# Side-chain replacements in an antibody Fv directed at ribosomal protein uL22

The target, bacterial large ribosomal subunit protein uL22: MEARAITRFVRLSPRKARLVADQVRGKRVEDALNILKFVPKRSASILAKTLRSAVANAEATQSVDVDRLYVKRITVDEGGMWKRFMPRAMGRATRVRKRLSHITVVVDEKE

The starting antibody Fv: VH: EVQLVESGGGLVQPGGSLRLSCAASGYTNNIYTIHWVRQAPGKGLEWVARVFALTNSVSYNQKFKGRFTLSVDNSKNTAYLQMNSLRAEDTAVYYCARISEDWWGQGTLVTVSS VL: DIQMTQSPSSLSASVGDRVTITCRSSQSLISSNGRNYLHWYQQKPGKAPKLLIYTASKLQSGVPSRFSGSGSGTDFTLTISSLQPEDFATYFCSQDLGNKYTFGQGTKVEIK

The site spans two helical stretches of the target (V29 to F38 and R52 to A60), the loop from Q62 to R68, and both chain ends. Each antibody chain is numbered sequentially. All structures, and all verdicts on binding, are computed rather than measured. Each mutant is built on, and compared with, the best design so far, called the working design.

## Light-chain N33F, R35E and Y54S

Following these replacements, the Fv is predicted to bind far more weakly. Light-chain R35, in CDR-L1, forms a salt bridge with target E109, which a glutamate would probably repel. Light-chain N33 and Y54 have little contact to lose. The mutant has no reliable pose, leaving the cause uncertain.

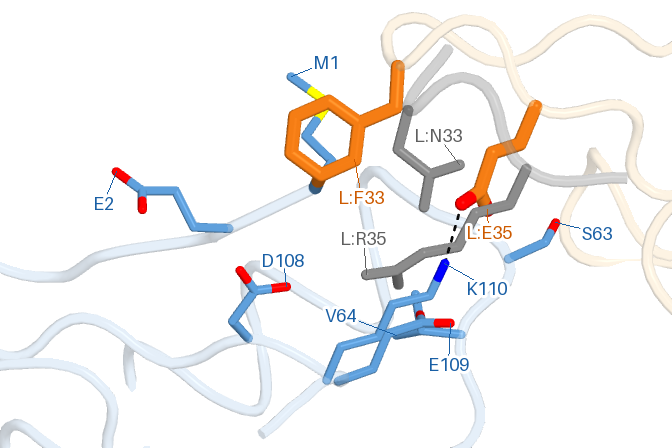
Light-chain N33F and R35E near target M1, D108, E109 and K110, with old side chains gray, new ones orange and target residues blue. These views use one predicted model apiece and draw its polar contacts as dashes; the text counts only contacts that most of the models share.

## Heavy-chain F52I and L54V, light-chain R35K and K58A

Upon these changes, the complex is expected to form less readily. In CDR-H2, F52 lies against target V55, E59 and V66, whereas the smaller isoleucine reaches only V66. Heavy-chain V54 trades target R52 for L33. The light chain loses its salt bridges to target E109 and E111, so lost packing and lost charge pairing may both contribute.

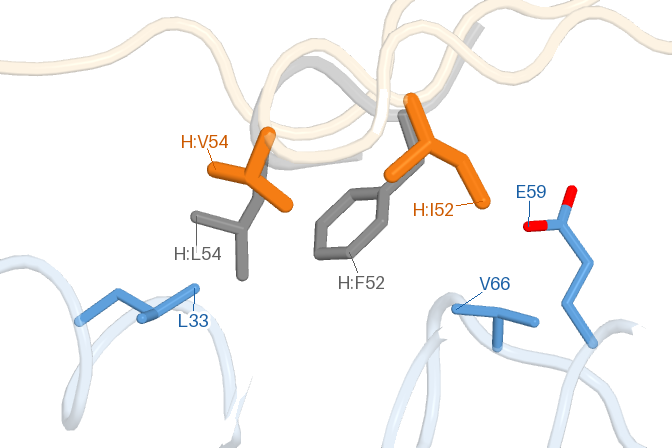
Heavy-chain F52I and L54V with target L33, E59 and V66.

## Heavy-chain Y27W, L54P, S57R and S100D

For this mutant, we would expect much weaker binding than for the working design. The original residues contact target E30, R52, E59 and R68, respectively, but no dependable pose emerges for their replacements. Aspartate in CDR-H3 may be repelled by target D65 and D67, and proline may distort CDR-H2.

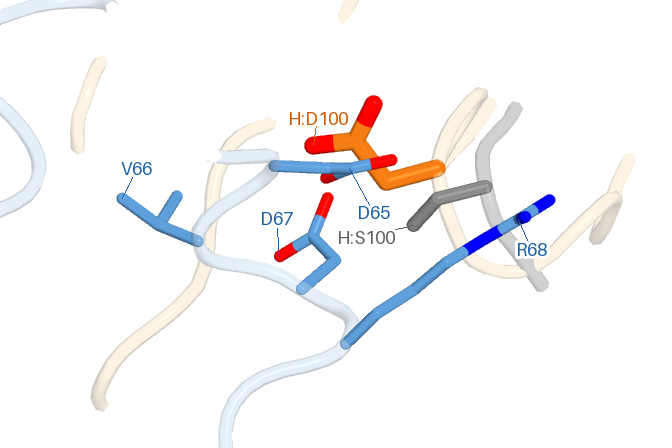
Heavy-chain S100D with target D65, V66, D67 and R68.

## Heavy-chain N30E, light-chain R35F and Y101W

With these replacements, the Fv is predicted to grip the target better. Heavy-chain E30, in CDR-H1, forms a salt bridge with target R52, which asparagine only grazed. Light-chain F35 gives up the bridge to target E109 and lies against K110 and E111, whose side-chain methylenes can support a ring. Light-chain W101 only brushes the target. All three are carried forward.

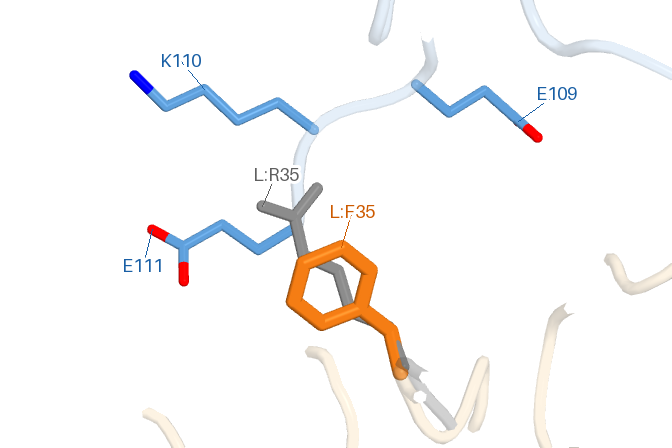
Light-chain R35F with target E109, K110 and E111.

## Heavy-chain Y32L, N56G and S57R, light-chain N33S

Following these four changes, modelled binding is stronger, and the mutant becomes the working design. Heavy-chain L32 finds a nonpolar partner in target V29, where tyrosine only skimmed D67. Heavy-chain R57 replaces serine's hydrogen bond to target E59 with a salt bridge and also bonds to Q62, while G56 makes no lasting contact.

Light-chain S33 keeps a hydrogen bond to target D108 and exchanges one to the E109 backbone for one to the M1 backbone. Together these gains appear to outweigh contacts lost at heavy-chain T28 and I31.

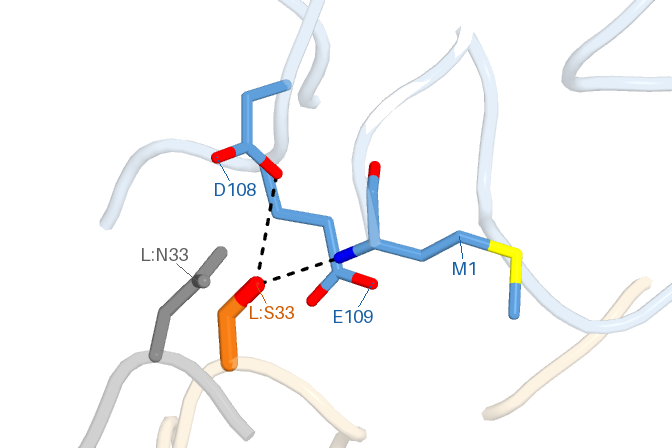
Light-chain N33S with target M1, D108 and E109.

## Heavy-chain L32Y and T55S, light-chain F35R and K58N

Upon these replacements, the complex is predicted to form far less readily. Heavy-chain Y32 loses the packing on target V29, and neighboring T33 loses its hold on D67, while position 55 remains marginal. Light-chain R35 bonds to the backbone of target K110 and E111, but N58 forfeits the salt bridge to E111.

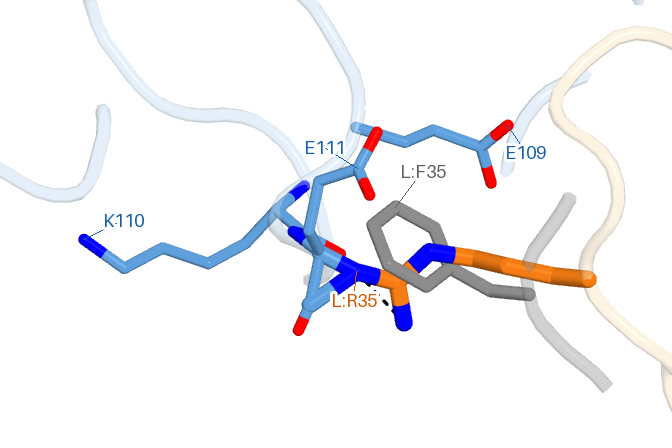
Light-chain F35R with target E109, K110 and E111.

## Heavy-chain L32A, F52S and R57Q

For this mutant, expected binding is much weaker than the working design's. Alanine no longer packs against target V29, and serine abandons the V55, A56, E59 and V66 patch almost entirely. Glutamine still touches target E59 but cannot pair with its charge. A new hydrogen bond from heavy-chain T55 to E59 apparently cannot compensate.

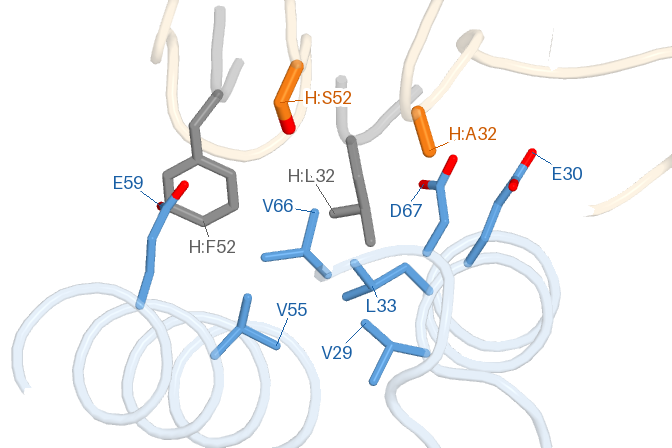
Heavy-chain F52S and L32A with target V29, L33, V55, E59 and V66.

## Heavy-chain E30N and L32Y, light-chain F35R

With these three reversions, the computed grip is far worse. The heavy chain loses its salt bridge to target R52 and its packing on V29, and the pose shifts. Light-chain R35 regains its bridge to target E109, which seems insufficient to offset the CDR-H1 losses.

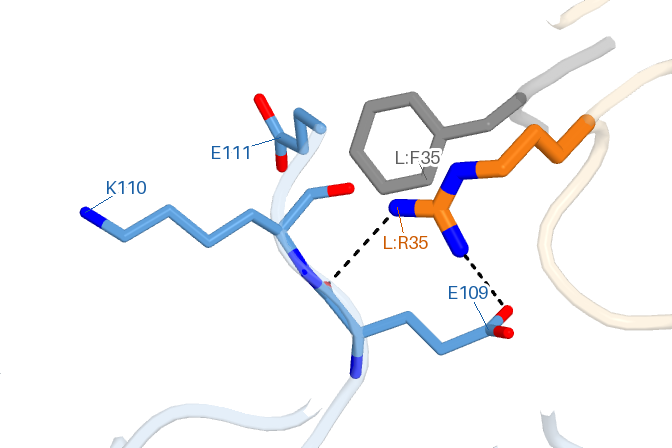
Light-chain F35R with target E109, K110 and E111.

## Heavy-chain N29T, L32H and S100E

Following these replacements, predicted binding is much weaker. Heavy-chain S100 hydrogen-bonds to target D65 in the working design, so glutamate would bring like charges together. Histidine is also more polar than the leucine facing target V29, while heavy-chain N29 has little contact to lose. Without a trustworthy pose, these explanations are tentative.

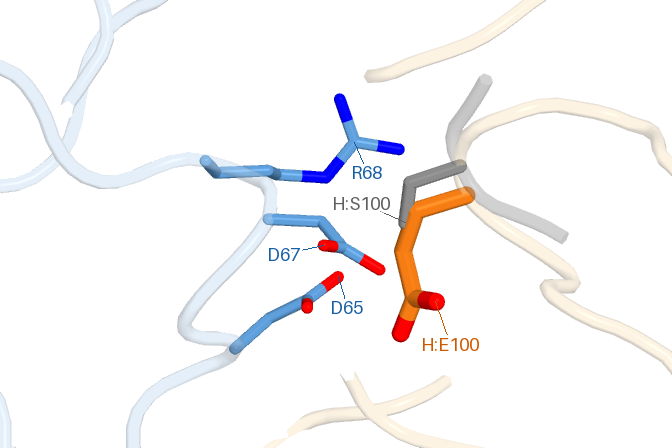
Heavy-chain S100E with target D65, D67 and R68.

## Heavy-chain L32N, light-chain S32G, G98S and W101G

Upon these changes, the modelled complex forms far less readily. Heavy-chain N32 resembles leucine in size but is polar, and it leaves target V29. Light-chain G32 loses hydrogen bonds to target M1 and E109. In CDR-L3, G101 loses tryptophan's packing on target D65, and S98 makes no stable contact.

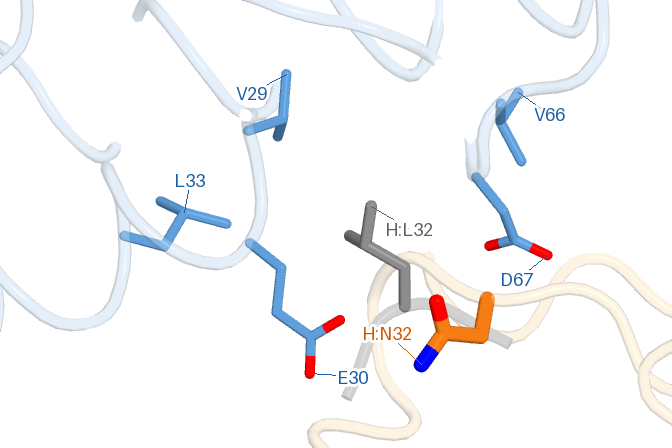
Heavy-chain L32N with target V29, E30, L33, V66 and D67.

## Heavy-chain L32G and L54I, light-chain S33A

For this mutant, we would expect binding far below the working design's. Glycine removes the side chain that meets target V29, and isoleucine reshapes the one against R52 and V55. Alanine lacks the hydroxyl of light-chain S33, which hydrogen-bonds to target M1 and D108. No pose is reliable enough to show which matters most.

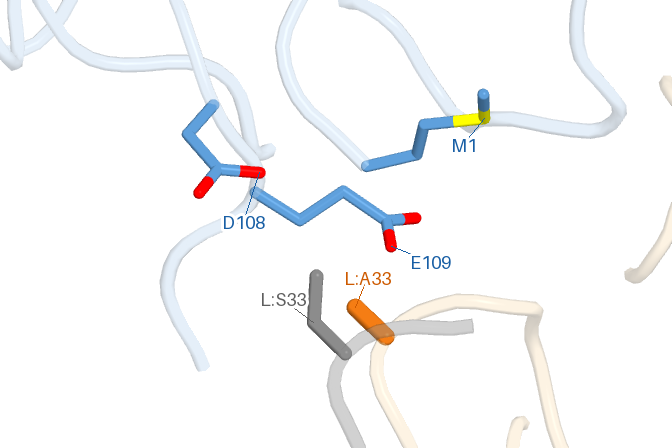
Light-chain S33A with target M1, D108 and E109.

## Heavy-chain I31T, light-chain F35I and Y54W

With these replacements, the Fv is predicted to grip much worse. Light-chain I35 keeps target E109 and E111 but loses K110, and the framework residue W54 loses tyrosine's packing on E111. Heavy-chain position 31 stays marginal. Light-chain Y37, T55 and W101 also lose contacts, suggesting a broader loosening of the light chain.

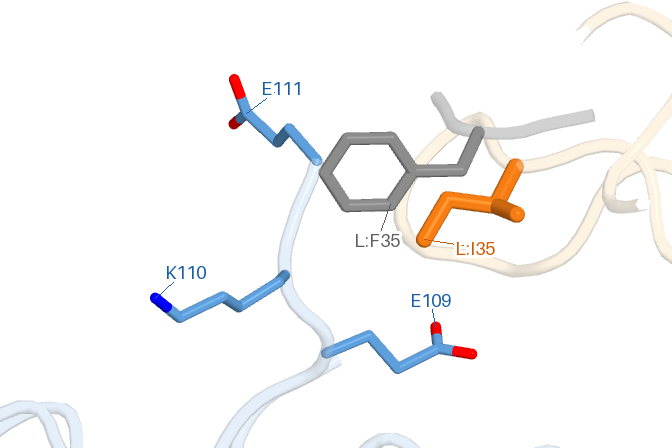
Light-chain F35I with target E109, K110 and E111.

## Heavy-chain E30Y and L54Y, light-chain T55W

Following these aromatic replacements, predicted binding is weaker. Heavy-chain Y30 packs against target R52 but has no charge for a salt bridge, and heavy-chain Y54 exchanges V55 for A56. Light-chain W55 spreads across target R68 and E109 to E111, while light-chain S31 and S32 lose hydrogen bonds. The added bulk apparently does not repay the polar losses.

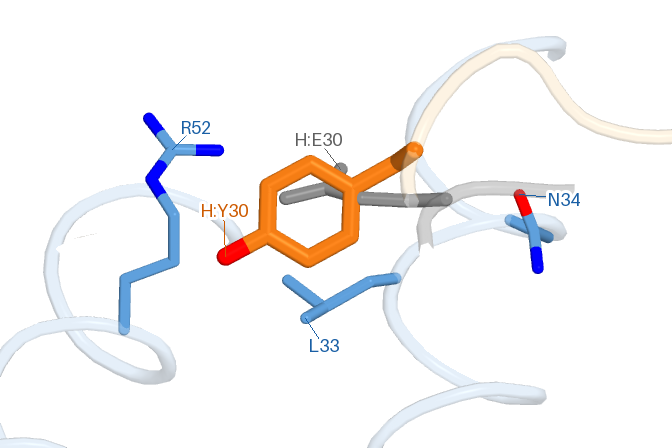
Heavy-chain E30Y with target L33, N34 and R52.

## Heavy-chain E30N and R57S, light-chain F35R

Upon these reversions, the complex is expected to form less readily. The heavy chain loses salt bridges to target R52 and E59, while light-chain R35 recovers one to E109. The decline is milder than when heavy-chain L32Y accompanied the same E30N and F35R, suggesting that L32 matters more than R57 in this background.

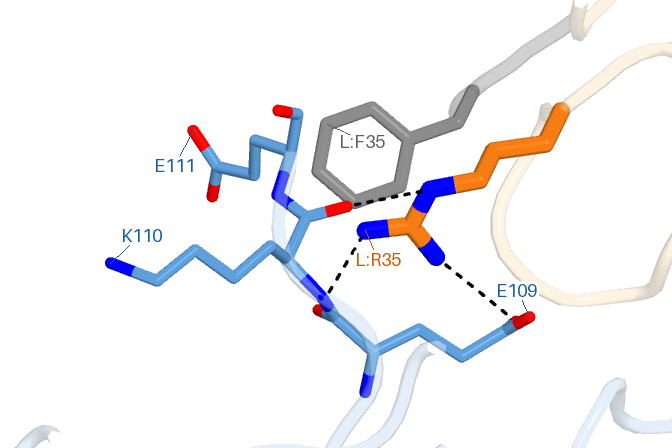
Light-chain F35R with target E109, K110 and E111.

## Heavy-chain N29G and I99L, light-chain D96N

For this mutant, we would expect stronger binding, and it becomes the working design. Light-chain D96, in CDR-L3, pairs with target R68 but sits close to the like-charged D65. Asparagine gives up the salt bridge and hydrogen-bonds to D65, plausibly relieving repulsion.

Heavy-chain G29 and L99 make little or no contact, but glycine may let CDR-H1 settle differently. Heavy-chain Y27 gains a hydrogen bond to target N34, and L32 exchanges its V29 packing for a backbone hydrogen bond to target E30.

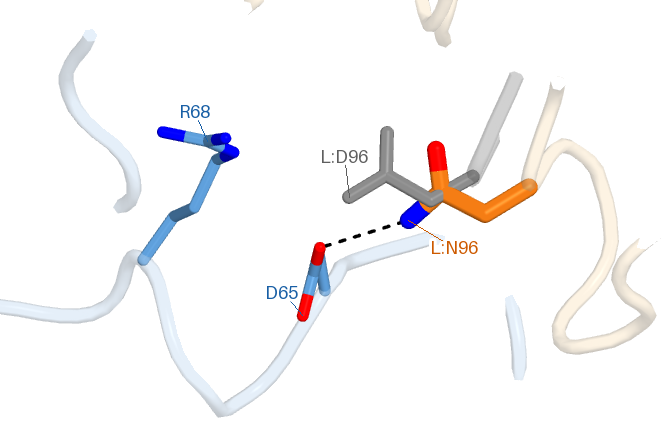
Light-chain D96N with target D65 and R68.

## Heavy-chain E30Y and T33P, light-chain T55Q and N99P

With these replacements, the modelled grip is far worse. Heavy-chain Y30 loses the salt bridge to target R52 and a backbone bond to N34. Heavy-chain P33 packs against target V66 and D67 but cannot donate threonine's hydrogen bond. Light-chain Q55 leaves target E111, and light-chain P99 adds only packing on Q62.

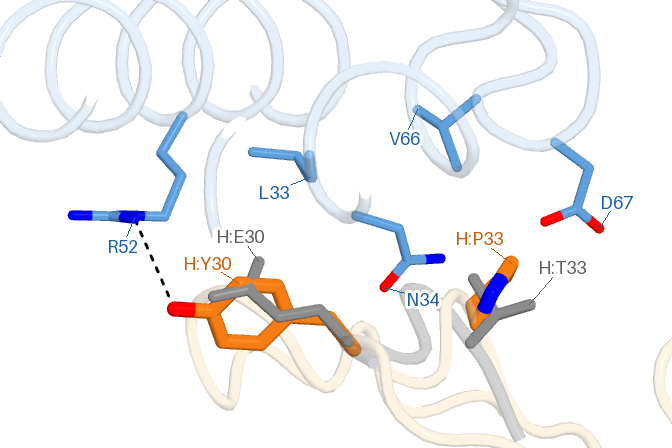
Heavy-chain E30Y and T33P with target L33, N34, R52, V66 and D67.

## The resulting design and the target's preferences

The best design carries heavy-chain N29G, N30E, Y32L, N56G, S57R and I99L, and light-chain N33S, R35F, D96N and Y101W. It is predicted to bind far better than the starting Fv, with a confidently modelled interface.

Its sequence: VH: EVQLVESGGGLVQPGGSLRLSCAASGYTGEILTIHWVRQAPGKGLEWVARVFALTGRVSYNQKFKGRFTLSVDNSKNTAYLQMNSLRAEDTAVYYCARLSEDWWGQGTLVTVSS VL: DIQMTQSPSSLSASVGDRVTITCRSSQSLISSSGFNYLHWYQQKPGKAPKLLIYTASKLQSGVPSRFSGSGSGTDFTLTISSLQPEDFATYFCSQNLGNKWTFGQGTKVEIK

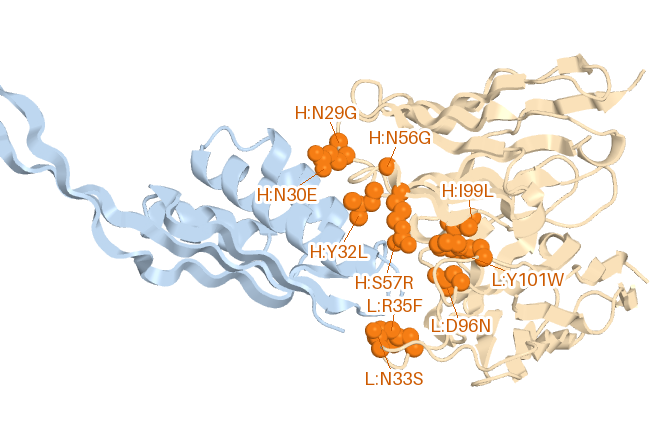
The final complex, with the target pale blue, the Fv pale orange and the replaced side chains as orange spheres.

Because every mutant combines replacements, single-position preferences are inferences. On the target's helices, the predictions favor opposite charges around a nonpolar center: heavy-chain E30 against target R52, heavy-chain R50 and R57 against E59, and heavy-chain F52 and L54 over V55. Leucine is favored at heavy-chain 32, although its V29 contact does not persist.

The acidic loop appears to suit hydrogen-bond donors, with heavy-chain T33 at target D67 and light-chain N96 at D65. Heavy-chain R98 and E101 add salt bridges to target E30 and R28, respectively. At the target's chain ends, the predictions favor small hydroxyl side chains at light-chain 32 and 33, phenylalanine at 35 and lysine at 58.

They disfavor acids at heavy-chain 100 or light-chain 35, smaller residues at heavy-chain 52, proline at heavy-chain 33 or 54, and trading the salt bridge to target R52 for aromatic bulk.